# Reshaping a minibinder against ribonuclease P protein component 2

The target was archaeal ribonuclease P protein component 2.

Target sequence: MIREKKRWLLLKFEGQELSDADARRCCNDAILSFLGESGASKANFKVARYSKGVALASCSLASLEPVIAALALKRFHEGKGIAIRLISISGSAKVLKNKIR

Starting sequence of the 81-residue minibinder: MSKSFKKILKIIIKIKKLLAEIKKNKKIAIKEVLEFYQEIEDEYIKVVKENNEDERKEADNQLDKLYKKVKELFIHKYEKQ

Co-folded model of the target and the binder:
């Protein structure tokens, strides 16, 4: 069985301070709203770490562009303004982990 | 009309042109569209800070329409693959 290739995303949240749970919900809501249930399932989007407004997340390589779009177009979380900024992308989590400490 | 609101409208026009080009020749990556969208977000924050309710409401309306257009284009692009 061939494992699905994935990409790691370093994300910065701006506009409001979010808890770990809220940041995960915000991203998941963005993905579901933009891609729908089927698209969200294919994206396999996960937040691996979150600290101080910065998230390390992953998704399937095939879904990278729609995931980036879904996150970039997210404007609100629970009625308050939010922006999710893509800081960098890597095939390796190690490259990005040092920026989330 | 405020400077920030004028910038938002100009960027929306640029995005609409890019969406049309993506539809036609498919050479332009959607990434350029999303980068312009980030510029809109930067200017939108300024519109909110300037407390111009009419311009904020109109920006929201235009951005909701833009969201639907980008979503529809994305569905078409990735369903054909």
């Amino acid at each position: 069985m061939i494992r699905e290739k994935k990409r790691w995303l370093l994300l910065k949240f701006e506009g409001q301070e979010l808890s770990d749970a809220d940041a995960r919900r915000c991203c998941n809501d963005a993905i579901l709203s933009f891609l729908g249930e089927s698209g969200a399932s294919k994206a396999n989007f996960k937040v691996a770490r979150y600290s101080k407004g910065v998230a390390l997340a992953s998704c399937s390589l095939a879904s990278l562009e729609p995931v980036i779009a879904a996150l970039a177009l997210k404007r609100f979380h629970e009625g308050k303004g939010i922006a999710i900024r893509l800081i960098s992308i890597s095939g390796s989590a190690k490259v990005l982990k040092n920026k989330i400490r | 009309m405020s400077k920030s609101f004028k910038k938002i409208l100009k960027i929306i026009i640029k995005i609409k042109k890019l969406l049309a080009e993506i539809k036609k020749n498919k050479k332009i990556a959607i990434k350029e569209v999303l980068e312009f969208y980030q510029e809109i977000e930067d200017e939108y924050i300024k519109v909110v800070k300037e407390n111009n309710e009419d311009e904020r409401k109109e920006a929201d309306n235009q951005l909701d329409k833009l969201y639907k257009k980008v979503k529809e284009l994305f569905i078409h692009k990735y369903e054909k693959q």

All structures and binding effects described here were computed, and experiments would be needed to confirm them.

## Helices 2 and 3 along the target's helical surface

The first step, phenylalanine in place of Leu34 on the binder's helix 2, was predicted to be deleterious. Leucine had rested against target Ile68 and Ala69, and the ring reached the same residues. Its extra bulk found no new partner and may have fitted this helical surface less well, so leucine stayed.

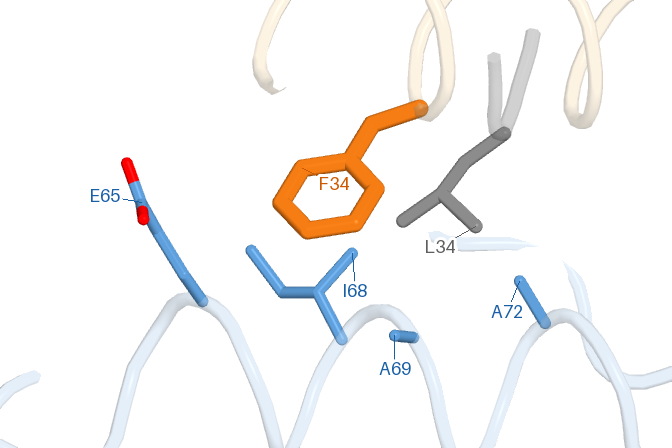
Phenylalanine (orange) in place of binder Leu34 (gray), with target Glu65, Ile68, Ala69 and Ala72 in blue. In every panel, a dashed line is a polar contact in that particular model; the text goes by what most predictions agree on, which may be fewer bonds.

Lysine in place of Ile30, together with glutamate in place of Lys71, made the design far less likely to bind, by the model. Ile30 on helix 2 had touched target Glu65, while Lys71 on helix 3 had lain against target Phe34 and hydrogen-bonded to the backbone of Ser33. The variant could not be placed reliably, leaving the responsible replacement unknown. Both were dropped.

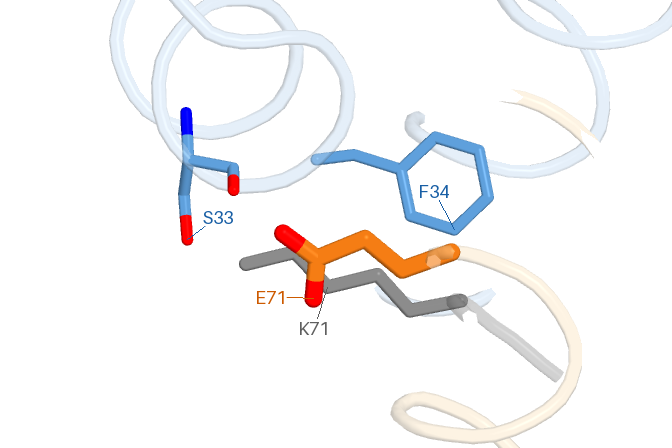
Glutamate in place of binder Lys71, near target Ser33 and Phe34.

Leucine in place of Ile45 was predicted to be neutral. Neither isomer made a lasting contact with the target from this helix 2 position, so there was apparently little to gain or lose. The starting sequence remained the best design so far.

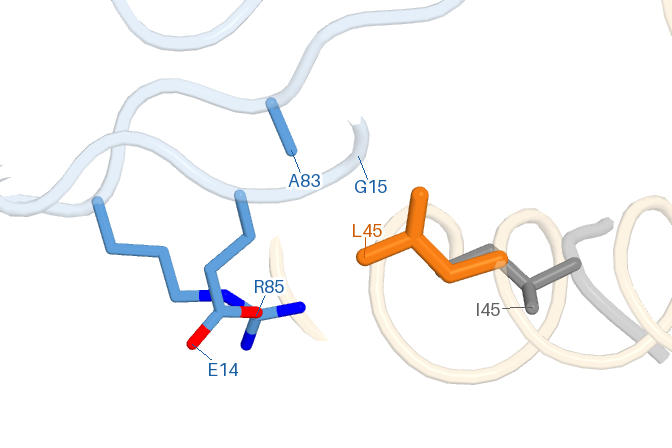
Leucine in place of binder Ile45, with target Glu14, Gly15, Ala83 and Arg85.

The next step put glycine in place of Tyr44 and alanine in place of Tyr67, and the model judged binding less likely. Tyr44 had only grazed target Arg75 and Phe76, and glycine made no stable contact. On helix 3, Tyr67 had covered target Phe34 and Leu73, whereas alanine scarcely reached Leu73. Lost hydrophobic packing could explain the result, as could glycine's tendency to loosen a helix. Neither was kept.

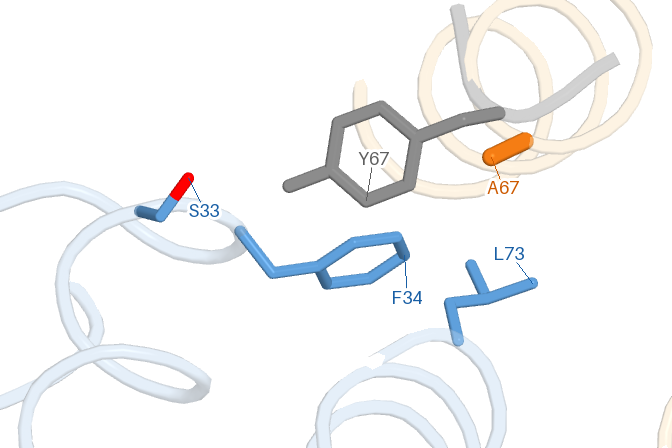
Alanine in place of binder Tyr67, with target Ser33, Phe34 and Leu73.

## Helix 2 beside the target's loop and strand

Aspartate in place of Gln38 was deleterious in the prediction and was discarded. Glutamine had brushed target Ala72, Ile84 and Arg85, and aspartate formed a salt bridge with Arg85. The contacts did not explain the decline, a reminder that a new charge pair need not improve a design.

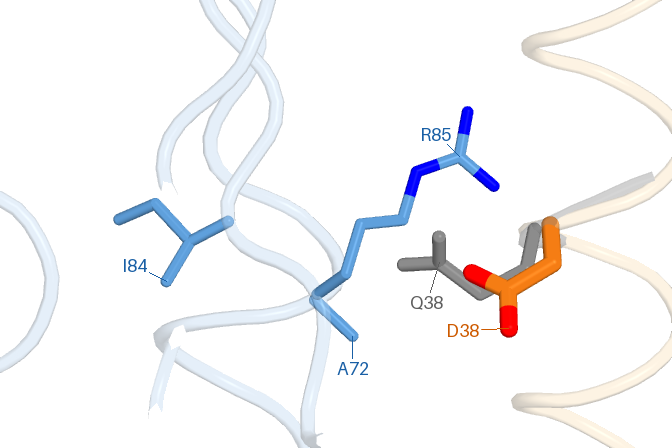
Aspartate in place of binder Gln38, beside target Ala72, Ile84 and Arg85.

With glutamine in place of Glu41 and phenylalanine in place of Tyr44, the design became more likely to bind, by the model. Glu41 had only skimmed target Lys74 and Arg75, but glutamine settled against Ala83. Phenylalanine turned tyrosine's marginal contact with target Phe76 into steady packing. Nearby, binder Tyr37 gained a hydrogen bond to target Arg75, binder Gln38 bonded to the backbone of target Ala72, and binder Leu34 traded target Ile68 for Leu73.

Removing a charge and a hydroxyl may have made this face of helix 2 easier to bury, although their separate effects were unknown. Both replacements entered the best design so far.

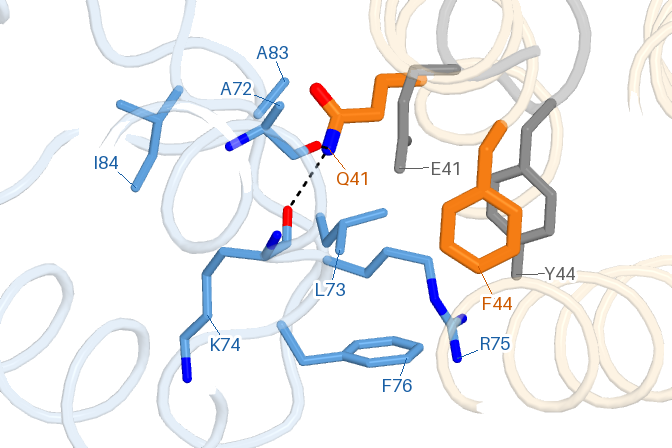
Glutamine and phenylalanine in place of binder Glu41 and Tyr44, with target residues including Lys74, Arg75, Phe76 and Ala83.

## Around target Leu73 and Arg75

Phenylalanine in place of Leu34, tried on this new background, was predicted to be strongly deleterious. Leucine had sat against target Ala69 and Leu73, but the ring held no lasting contact. Binder Tyr37 also lost its hold on target Arg75, and binder Gln38 its bond to target Ala72. The larger side chain seemed to disturb the seating of the whole helix, and it was rejected.

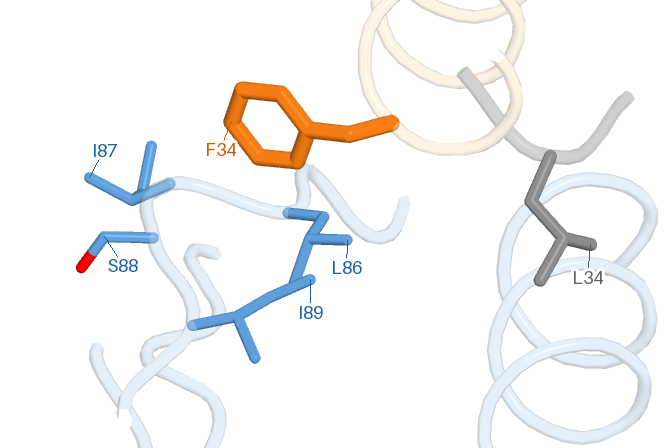
Phenylalanine in place of binder Leu34, with the old binder laid onto the new pose and target Leu86, Ile87, Ser88 and Ile89 drawn.

Serine in place of Asp42 and histidine in place of Tyr67 left the design far less likely to bind, according to the model. Serine gave up helix 2's salt bridge to target Arg85, though it also removed a negative charge close to target Glu14. Histidine still touched target Phe34 and Leu73, but binder Leu34 and Tyr37 lost target Leu73 and Arg75, respectively. A smaller, more polar ring may have supported this patch poorly, but the step did not separate the two replacements. Neither was retained.

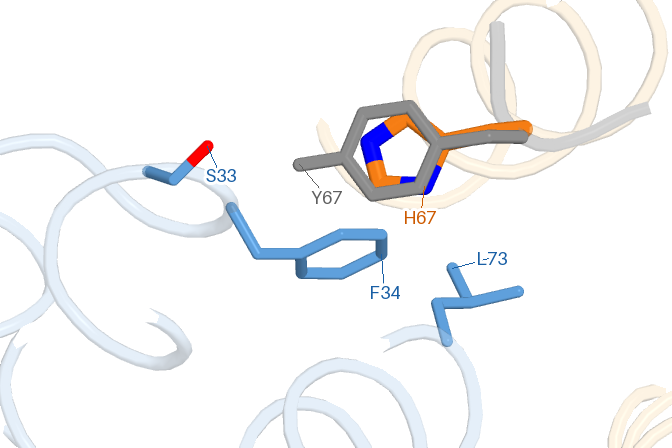
Histidine in place of binder Tyr67, near target Ser33, Phe34 and Leu73.

Threonine in place of Ile45, combined with tryptophan in place of Asp60, had a strongly deleterious predicted effect. Ile45 by now touched target Gly15, while Asp60 on helix 3 paired with target Arg75 and lay against Phe76. The model found no dependable arrangement for the variant. Crowding by tryptophan or weaker helix formation by threonine were possible causes, and the pair was set aside.

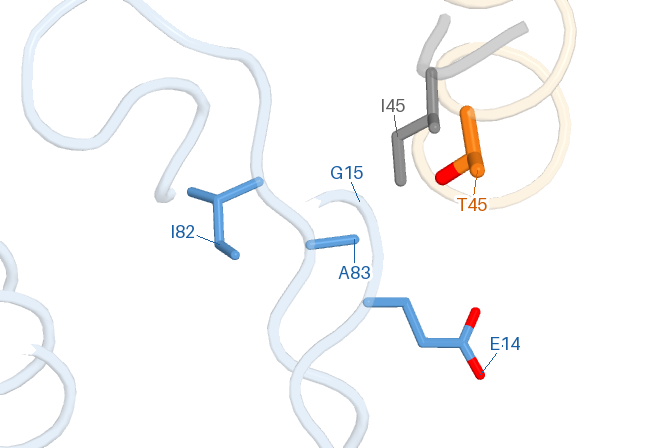
Threonine in place of binder Ile45, with target Glu14, Gly15, Ile82 and Ala83.

Asparagine in place of Asp60 left the modelled likelihood of binding about the same. The salt bridge to target Arg75 became a hydrogen bond, and the contact with Phe76 survived. A small polar group thus seemed sufficient here, even without a charge. The best design so far kept aspartate.

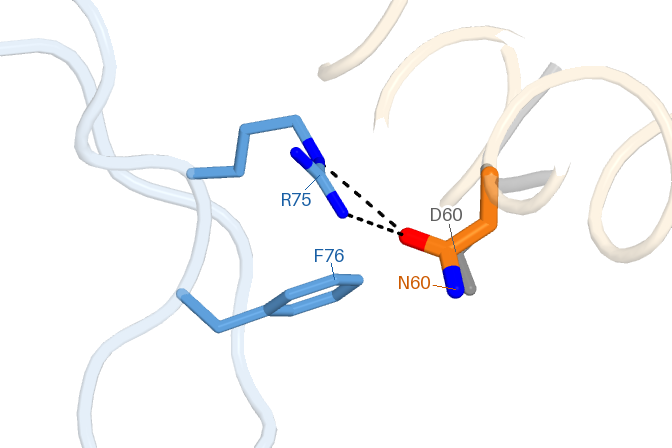
Asparagine in place of binder Asp60, beside target Arg75 and Phe76.

Phenylalanine in place of both Leu34 and Tyr67 made binding far less likely, by the model. The original residues had shared target Leu73, with leucine also on target Ala69 and tyrosine on target Phe34. No trustworthy complex emerged, and the pair was dropped. Because the replacement at binder position 34 had been very damaging alone, this step said little about the hydroxyl of Tyr67.

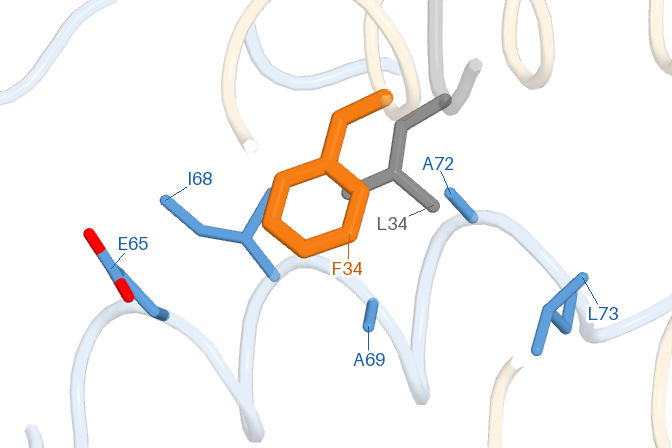
Phenylalanine in place of binder Leu34, with target Glu65, Ile68, Ala69, Ala72 and Leu73.

On its own, isoleucine in place of Tyr67 was predicted to be strongly deleterious. It kept the contact with target Leu73 but missed target Phe34. On the neighbouring helix, binder Leu34 came off target Leu73 and binder Gln38 off target Ala72. Hydrophobicity alone appeared insufficient: the reach and flat face of tyrosine probably helped seat both helices. Tyrosine stayed.

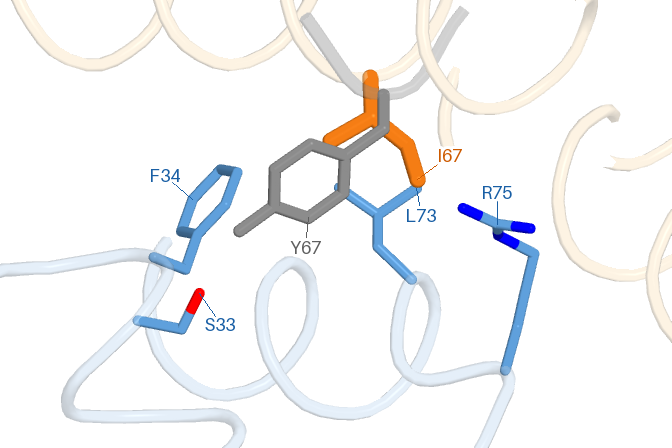
Isoleucine in place of binder Tyr67, with target Ser33, Phe34, Leu73 and Arg75.

Tryptophan in place of both Tyr37 and Tyr78 was predicted to be beneficial. On helix 2, Trp37 preserved the packing against target Leu73 and Arg75, while its hydrogen bond went to the backbone of Leu73 instead of to Arg75. Near the end of helix 3, Tyr78 had bonded to target Glu65 and touched Pro66. Trp78 did the same and also spread over target Phe34, Glu65 and Ala69. Binder Ile75 gained target Phe34 and Leu35, while binder Phe74 gave up target Glu65 and Pro66.

The indole ring offers a broader surface while still donating a hydrogen bond, which plausibly suited these partly polar sites. Neither replacement was tested alone, and both were carried forward.

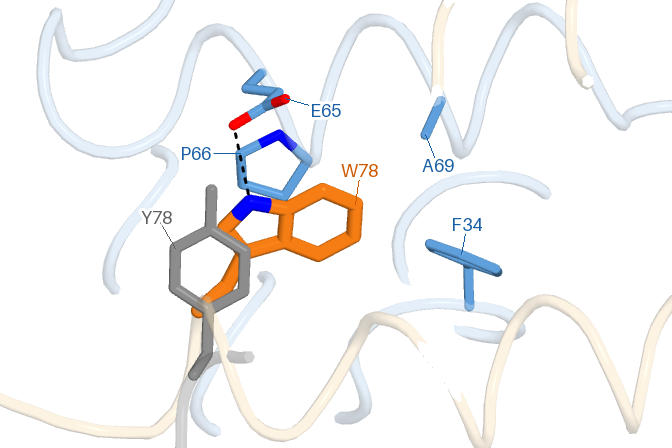
Tryptophan in place of binder Tyr78, with target Phe34, Glu65, Pro66 and Ala69.

## Along the target from Arg75 to Arg85

Glutamate in place of Val48 made the design more likely to bind, by the model. From helix 2, valine had hardly reached the target loop at Phe76, Gly79, Lys80 and Gly81. The longer glutamate lay along Lys80 and hydrogen-bonded to the backbone of Gly81. Its reach and polar tip apparently outweighed losses elsewhere, including the contact of binder Ile75 with target Leu35. This became the best design so far.

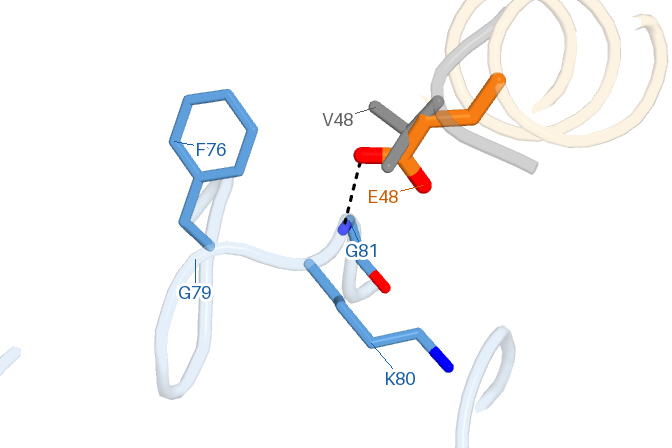
Glutamate in place of binder Val48, beside target Phe76, Gly79, Lys80 and Gly81.

Aspartate in place of Gln38 with leucine in place of Ile45 came out neutral in the prediction. Glutamine's hydrogen bonds to the backbone of target Ala72 and Ile84 gave way to a salt bridge, packing and a backbone hydrogen bond with Arg85. Leucine kept isoleucine's contacts with target Gly15 and Gly81 but lost Ile82. Gains and losses may have balanced, and the pair was not adopted. Aspartate had brought no advantage in either background.

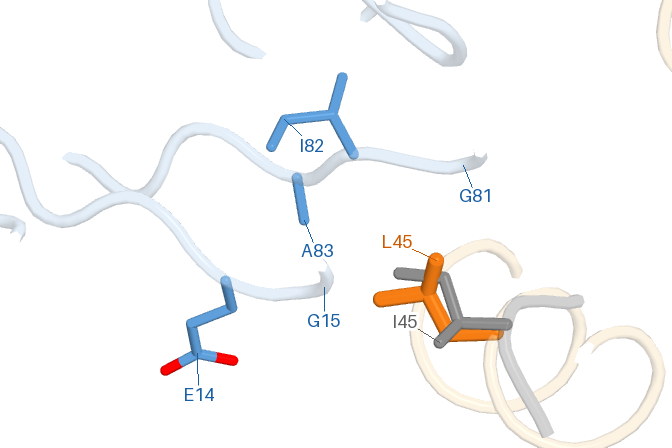
Leucine in place of binder Ile45, with target Glu14, Gly15, Gly81, Ile82 and Ala83.

With asparagine in place of Arg56, the model found binding far less likely. Arginine had extended from helix 3 to hydrogen-bond with the backbone of target Gly79. The shorter, uncharged asparagine may have been unable to span that gap, although the variant's position was too uncertain to confirm this. Arginine was retained.

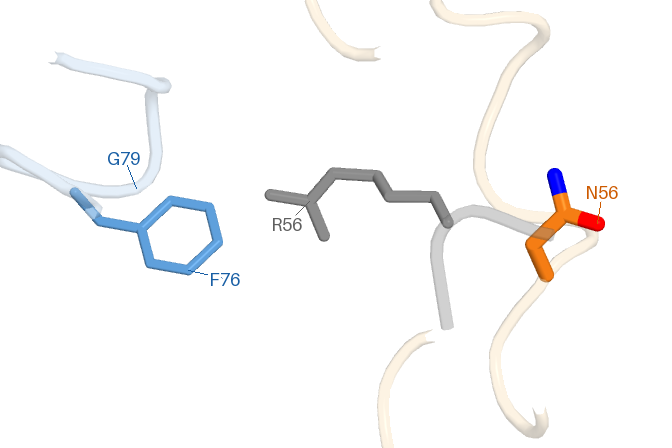
Asparagine in place of binder Arg56, near target Phe76 and Gly79.

Serine in place of Asp42 plus leucine in place of Ile45 was predicted to be neutral and was not carried forward. Serine only grazed target Arg85, losing the salt bridge but perhaps easing repulsion from target Glu14. Leucine matched isoleucine's contacts with target Gly15, Gly81 and Ile82. This tolerance of serine pointed to histidine at binder position 67 as the likelier cause of the earlier decline, though the backgrounds differed.

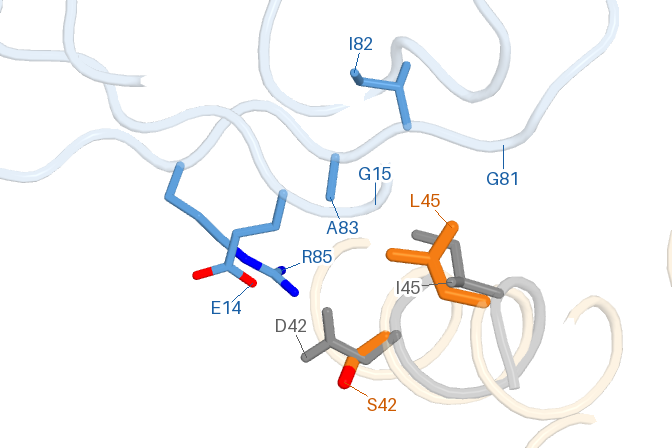
Serine and leucine in place of binder Asp42 and Ile45, with target residues including Glu14, Gly15, Ile82 and Arg85.

Leucine in place of Ile45 and asparagine in place of Asp60 left the design about as likely to bind, by the model. Leucine held target Gly15 and Gly81 but not Ile82. Asparagine again hydrogen-bonded to target Arg75 and touched Phe76, while binder Asp64 took up a salt bridge with that arginine, possibly compensating for the lost charge. Neither replacement was kept.

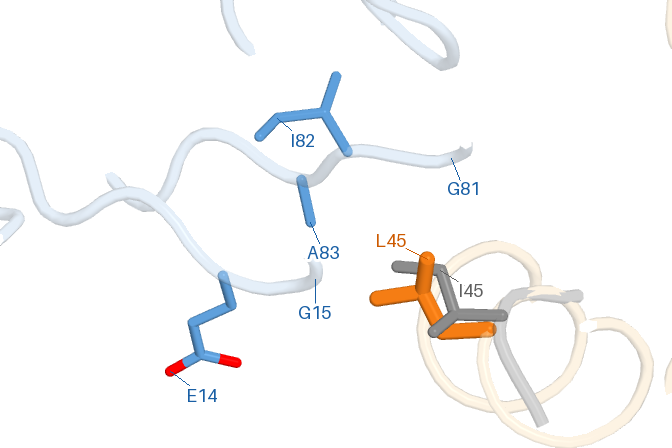
Leucine in place of binder Ile45, near target Gly15, Gly81 and Ile82.

## The interface as a whole

The best design overall carried Trp37, Gln41, Phe44, Glu48 and Trp78, and by the model it was far more likely to bind than the starting design.

Final sequence: MSKSFKKILKIIIKIKKLLAEIKKNKKIAIKEVLEFWQEIQDEFIKVEKENNEDERKEADNQLDKLYKKVKELFIHKWEKQ

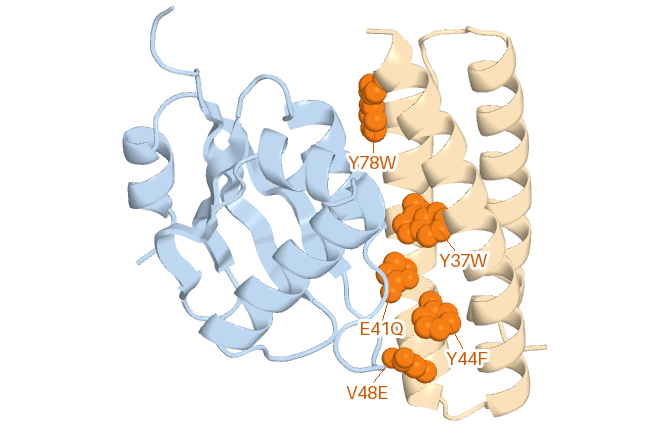
The final complex, with the target in pale blue, the binder in pale orange and the replaced side chains as orange spheres.

The predictions favored well-fitted hydrophobic cover for target Phe34, Ala69 and Leu73. On the binder, that meant leucine at 34 and tyrosine at 67, supported by Val70, Lys71, Phe74 and Ile75. Tryptophans at 37 and 78, favored as a pair, combined broad packing with hydrogen bonds.

Along the target's loop and strand, the predictions favored polar side chains long enough to reach its backbone: binder Gln38, Gln41, Glu48 and Arg56. Binder Phe44, introduced together with Gln41, supplied a ring against target Phe76. There was more latitude at binder positions 42, 45 and 60, where serine, leucine and asparagine, respectively, were tolerated in the final background. The salt bridges from 42 and 60 therefore appeared dispensable.

The clearest things to avoid, by the model, were phenylalanine at binder position 34, isoleucine in place of the ring at 67, and asparagine in place of the long arginine at 56. Adding a salt bridge to target Arg85 from binder position 38 brought no predicted benefit.